# Side-chain swaps in a minibinder against an Actinomadura membrane protein

The target was the TIGR04222 domain-containing membrane protein from Actinomadura.

Target sequence: MGELSTYEIAFLCGGPRRVAQTALLALVEGRRVRVSRTHRVEAVRARPDAPAQAAPDDPLQAALLERVPGTGTMLGPLLAAVAETPELQEIAAALRERGLLRGASRPTRKGKAARRGLAESPVTTDLARLAALGPEAVEDARMREILGTDDPKPIKLPRTKHRGNNLEASNLPDSQYNSF

Starting binder: SNYLEKYFKRIYKKFLKSGSQEAFFEFIDSVKSIFLYESKENREIFLKLLKKYFKKLGIDYENFKKYVFND

Co-folded model of the target and the binder:
Amino acid sequence: MGELSTYEIAFLCGGPRRVAQTALLALVEGRRVRVSRTHRVEAVRARPDAPAQAAPDDPLQAALLERVPGTGTMLGPLLAAVAETPELQEIAAALRERGLLRGASRPTRKGKAARRGLAESPVTTDLARLAALGPEAVEDARMREILGTDDPKPIKLPRTKHRGNNLEASNLPDSQYNSF
Amino acid sequence: SNYLEKYFKRIYKKFLKSGSQEAFFEFIDSVKSIFLYESKENREIFLKLLKKYFKKLGIDYENFKKYVFND
Repeated sequence: MGELSTYEIAFLCGGPRRVAQTALLALVEGRRVRVSRTHRVEAVRARPDAPAQAAPDDPLQAALLERVPGTGTMLGPLLAAVAETPELQEIAAALRERGLLRGASRPTRKGKAARRGLAESPVTTDLARLAALGPEAVEDARMREILGTDDPKPIKLPRTKHRGNNLEASNLPDSQYNSF
Repeated sequence: SNYLEKYFKRIYKKFLKSGSQEAFFEFIDSVKSIFLYESKENREIFLKLLKKYFKKLGIDYENFKKYVFND
């Protein structure tokens, strides 16, 4: 088996989502992104008085970072968006060219054999563990928990009913607050 | 205090008016600033206000707290 890139390993072993998770972890380790235990993803801002930030190492990391708004975003939707990027599809194309993948994401017989061998290969970094073995194999306990769980349940807001009059969301606040 | 309640009402109204993910994260950041910069006493007062308003409106206070405290 020729040498597979980390993203090719991730795609083959865990599909497009695993590739997106791997790019996210790389950005976290490069201090370009932080992720909370409630799955809020935020870009780490460059400051004039701080150490120089690492540039994104590759186009997929750059594509991910571009999709993090100023106030942040939730991990689940972010990973889903990254999985649809052209940069990620180039990983799939490379695997198809090698004969390891067919169609969108289905491994060939050769691909399945390669995947089995990769699961047994020695790995020495969390990026390699994540790519080949999945979130459960990540040694950083915080990132293992974050990558291995779904986004938290959304916070539901109270609904405002319109009854053909002037009640709307902008008219809620004072009556509700004055009951303290 | 009156300052804390006025501050709470301002950020809470902004959050409810929009309801967007951006507004939610701004509200989270505003709440976090209370825990960075206010006394222990004022933090407890603010938490009581937050719990009371969320309970009155049926918003899940315990789930919301996770966004503030689980970095």

All structures were predicted, and every binding outcome was inferred from them rather than measured.

## Q21E

In the starting binder, the first baseline, Q21 on helix 2 grazed target G72, T73 and M74. The swap to glutamate was a large downgrade to predicted binding and was discarded. No reliable pose emerged, perhaps because a charge was poorly tolerated beside this uncharged loop.

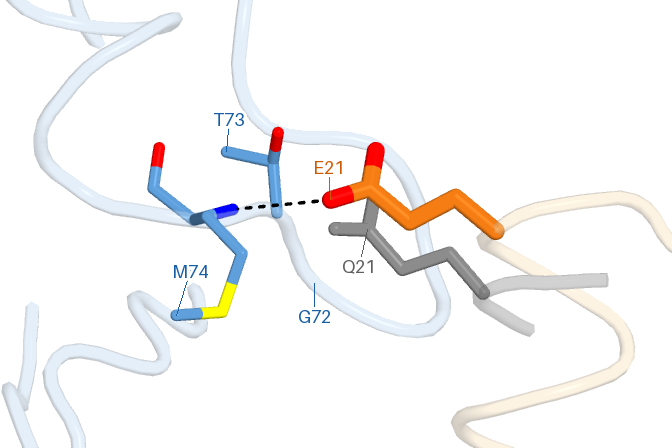
Q21E, with the old side chain gray, the new one orange, and target G72, T73 and M74 blue. These views use one predicted model apiece and draw its polar contacts as dashes; the text goes by what most predictions agree on, which may be fewer bonds.

## Y12I/E26Y

Binder Y12 on helix 1 had no consistent contact, while E26 on helix 2 brushed target T71. The predicted change in binding was a decrease, and the baseline stood. I12 remained unengaged and Y26 rested against T71. Binder Y67 gained a hydrogen bond to the target's K153 backbone, but binder N70 lost its backbone hydrogen bond with target R37. That loss may have outweighed the gains, though neither swap was isolated.

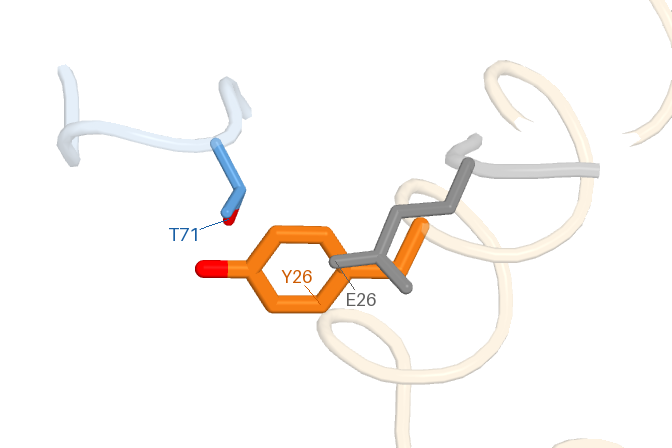
E26Y beside target T71.

## N63L

Binder N63 on helix 4 hydrogen-bonded to the backbone of target K153 and lay against I155. Bearing N63L, the binder was predicted to bind more strongly, and it became the baseline. Leucine gave up the hydrogen bond and nestled against both K153 and I155. Their hydrocarbon portions probably suited a nonpolar partner better than an amide.

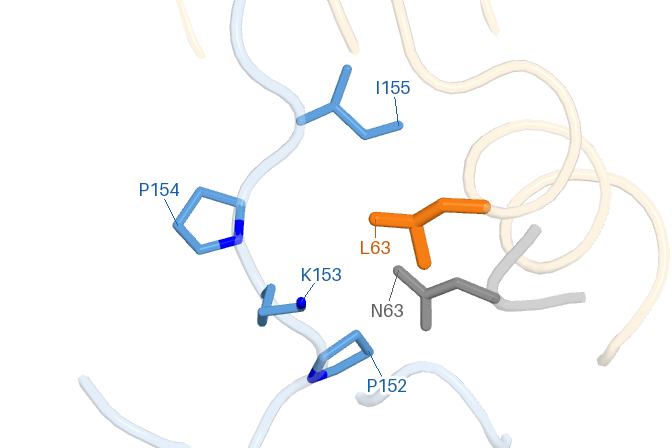
N63L with target P152, K153, P154 and I155.

## K9E

Binder K9 on helix 1 lightly touched target N171. Relative to the baseline, K9E left predicted affinity about level, and it was not kept. The pose shifted and E9 found no lasting partner, suggesting that the lysine's contact had contributed little.

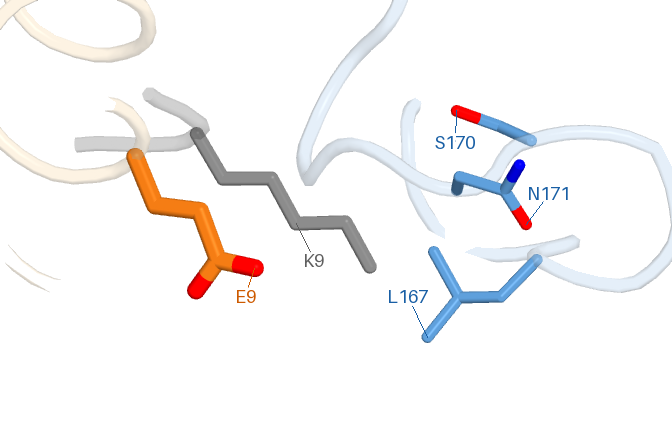
K9E with target L167, S170 and N171.

## K9E/D29T

This variant changed both K9, which skimmed target N171, and D29 on helix 2, which formed a salt bridge with target R40 near the like-charged E42. The pair amounted to a severe downgrade to modelled binding and was dropped. It gave no dependable pose. Since K9E alone had been neutral, the likely cause was D29T, which removed the charge facing R40.

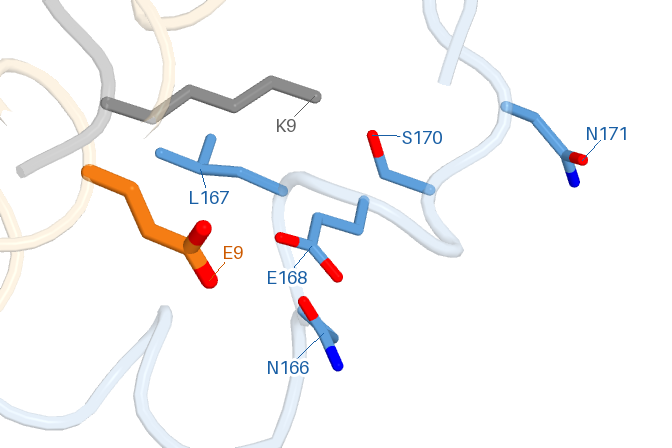
K9E with target N166, L167, E168, S170 and N171.

## E5H

Binder E5 on helix 1 had no regular partner on the target. With histidine there, the computed change in binding was essentially none, so the baseline stayed. H5 leaned against target Y177, but this added contact brought no evident benefit.

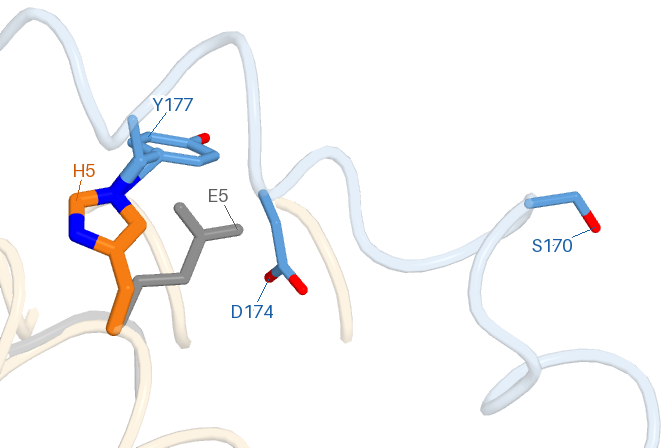
E5H with target S170, D174 and Y177.

## F25W/K51R

Binder F25 on helix 2 sat against target R40 and the T71–M74 loop, whereas K51 on helix 3 made no persistent contact. Carrying both swaps, the binder was expected to bind far less strongly, and it was set aside. Its placement was uncertain. Crowding by the larger tryptophan was plausible, but this variant could not separate the swaps.

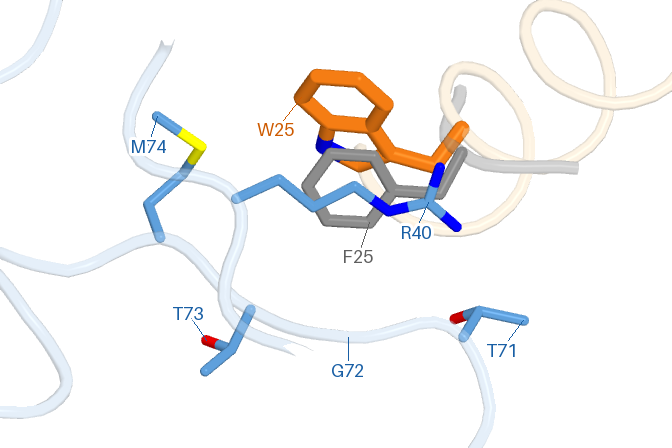
F25W laid onto the earlier design's pose, with target R40 and T71–M74.

## E5R

The unengaged E5 on the binder's helix 1 became arginine, reversing its charge. Against the baseline, predicted affinity was neither appreciably raised nor lowered, and glutamate was retained. Although the pose moved, R5 made no stable contact. Together with E5H, this suggested a tolerant position.

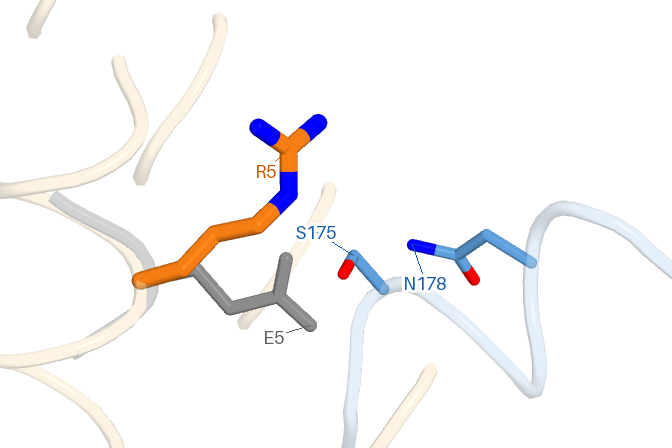
E5R, with the old binder laid onto the new pose, near target S175 and N178.

## F25R

Arginine replaced the binder's F25, whose ring met target R40 and T71–M74. This was a steep downgrade to predicted binding and was rejected. No trustworthy pose was found. Arginine probably lost the ring's close fit while bringing a positive charge toward R40.

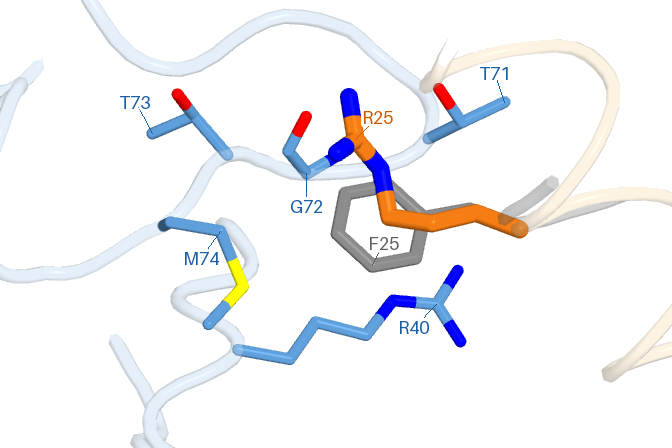
F25R laid onto the earlier design's pose, with target R40 and T71–M74.

## Y53L

Binder Y53 on helix 3 rested on target S170. With leucine, the predicted change in binding was a large decrease, and the baseline held. L53 kept no steady contact and the binder shifted. The lost contact alone hardly explained so large an effect; tyrosine may also have braced the binder's helices.

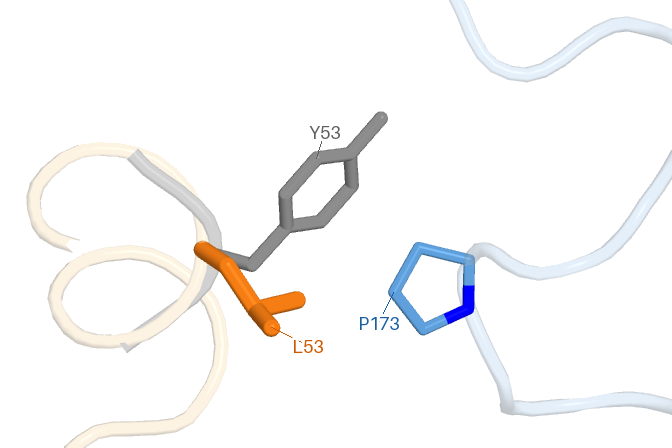
Y53L, with the old binder laid onto the new pose, near target P173.

## D29I

Binder D29, the salt-bridge partner of target R40, became isoleucine. With this swap, the binder was modelled as binding much less strongly, so aspartate stayed. The complex had no reliable arrangement. Polar threonine and nonpolar isoleucine both lacked the negative charge, the likeliest explanation, although their branching near the backbone could also have strained helix 2.

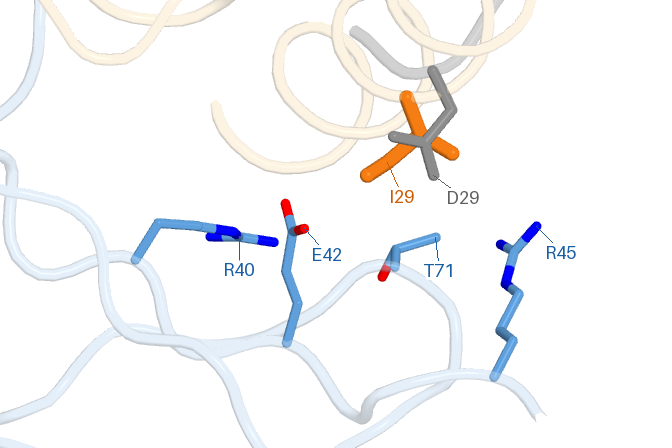
D29I with target R40, E42, R45 and T71.

## F25W

Here the only swap was tryptophan for binder F25, which lay against target R40 and T71–M74. Relative to the baseline, predicted affinity was sharply lowered, and the variant was discarded. The pose was again unresolved, so K51R was not needed to explain the earlier loss. Aromatic character alone was apparently insufficient at a site that fitted phenylalanine's size and shape.

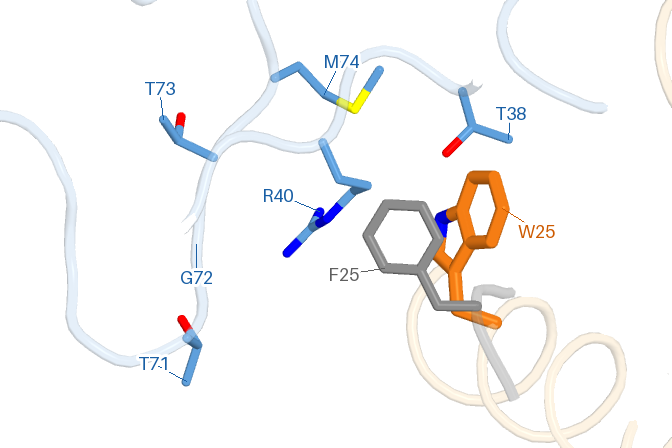
F25W with target T38, R40 and T71–M74.

## I28L/L63F

Binder I28 on helix 2 just reached target R40, and L63 on helix 4 contacted target K153 and I155. Together the swaps were a major downgrade to computed binding, and neither was kept. No convincing pose resulted. Phenylalanine may have been too bulky at 63, or L28 may have disturbed helix packing; the effects were not separated.

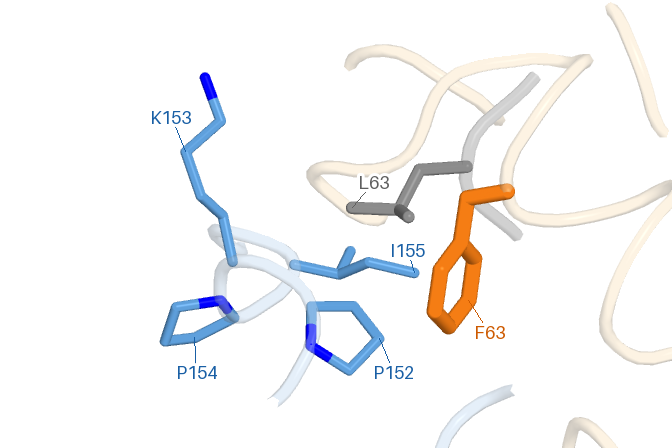
L63F laid onto the earlier design's pose, with target P152–I155.

## K9N/K32E

Binder K9 grazed target N171, while K32 on helix 2 stood near the similarly positive target R40. The expected change in binding was a steep decrease, leaving the baseline in place. Glutamate might have seemed a natural partner for R40, yet the variant could not be placed with confidence. The contacts did not explain this, and neither swap was tested alone.

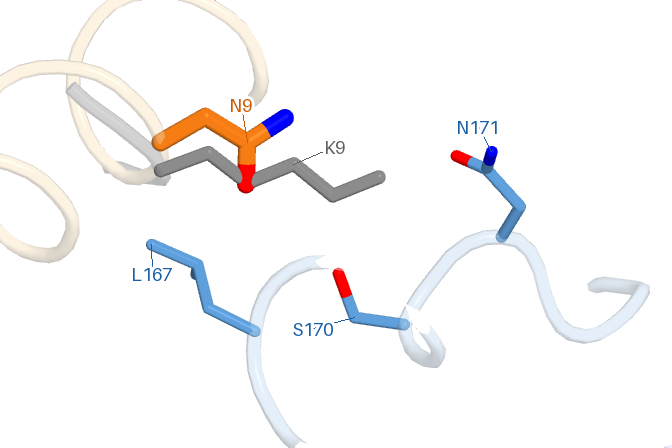
K9N laid onto the earlier design's pose, with target L167, S170 and N171.

## L57D/K66Y

Binder L57 on helix 3 lay against target P158, and K66 on helix 4 brushed target T38. Bearing L57D/K66Y, the binder was predicted to bind more strongly, and it became the baseline. In a shifted pose, D57 only skimmed P158, while Y66 settled against target T38 and P152.

Binder Y67 gained hydrogen bonds to the target backbone at P152 and K153, and binder D71 formed a salt bridge with target R40. Binder D29 and K32 no longer sat near the like charges of target E42 and R40, respectively, although binder F64 lost contact with target I155. The new ring contact and better charge pairing plausibly helped, but neither swap could be credited alone.

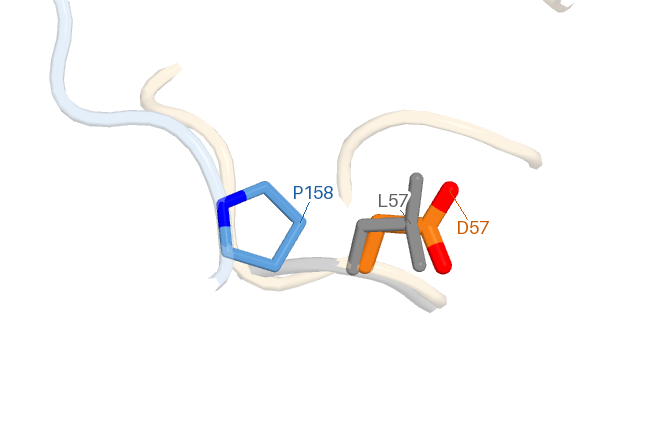
L57D, with the old binder laid onto the new pose, beside target P158.

## D60Y

Binder D60, in the loop before helix 4, made glancing contact with target I155. Relative to the new baseline, tyrosine greatly lowered predicted affinity and was not adopted. No credible pose remained. Aspartate often caps the start of a helix, so the swap may have unsettled helix 4.

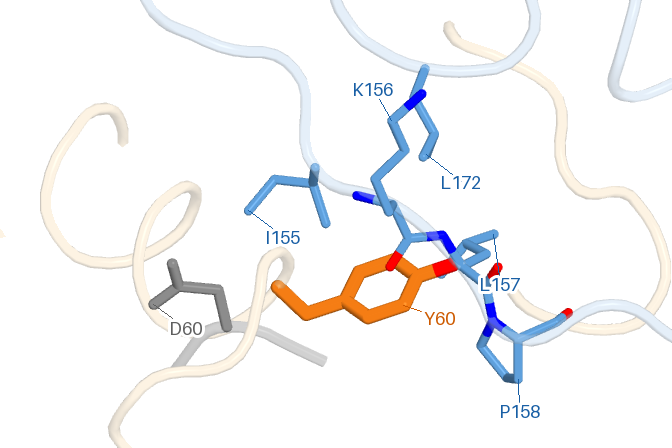
D60Y laid onto the earlier design's pose, with target I155–P158 and L172.

## L57D/N63L/K66Y

The best design carried N63L and L57D/K66Y. Its predicted binding was far better than the starting binder's, and its interface was modelled with confidence.

Final binder: SNYLEKYFKRIYKKFLKSGSQEAFFEFIDSVKSIFLYESKENREIFLKLLKKYFKKDGIDYELFKYYVFND

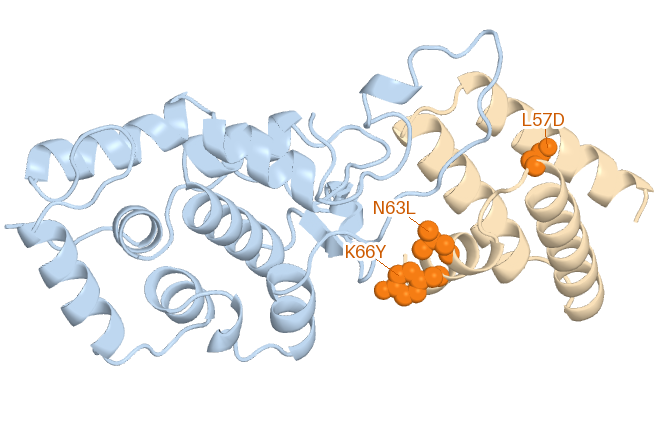
The final complex, with the target pale blue, the binder pale orange, and the L57D, N63L and K66Y side chains as orange spheres.

## What the predictions favored

On the binder's helix 2, the predictions favored phenylalanine at 25 against target R40 and T71–M74, a negative side chain at 29 facing R40, and neutral glutamine at 21, which finally hydrogen-bonded to target T73. On helix 4, they favored nonpolar leucine at 63 against target K153 and I155 and, in company with D57, tyrosine at 66 against target T38 and P152.

Other contacts were never tested by swaps. The binder's hydrophobic F15, F24 and I59 covered the target's I155, L157 and P158, while binder Y67 and N70 hydrogen-bonded to the target backbone and D71 paired with target R40.

The predictions disfavored tryptophan or arginine at binder position 25, loss of the charge at 29, Q21E, Y53L and D60Y. Y12I/E26Y, I28L/L63F and K9N/K32E were disfavored as pairs. Single swaps at 5 and 9 changed little, but positions 21 and 60 showed that light contact did not make a residue safe to replace.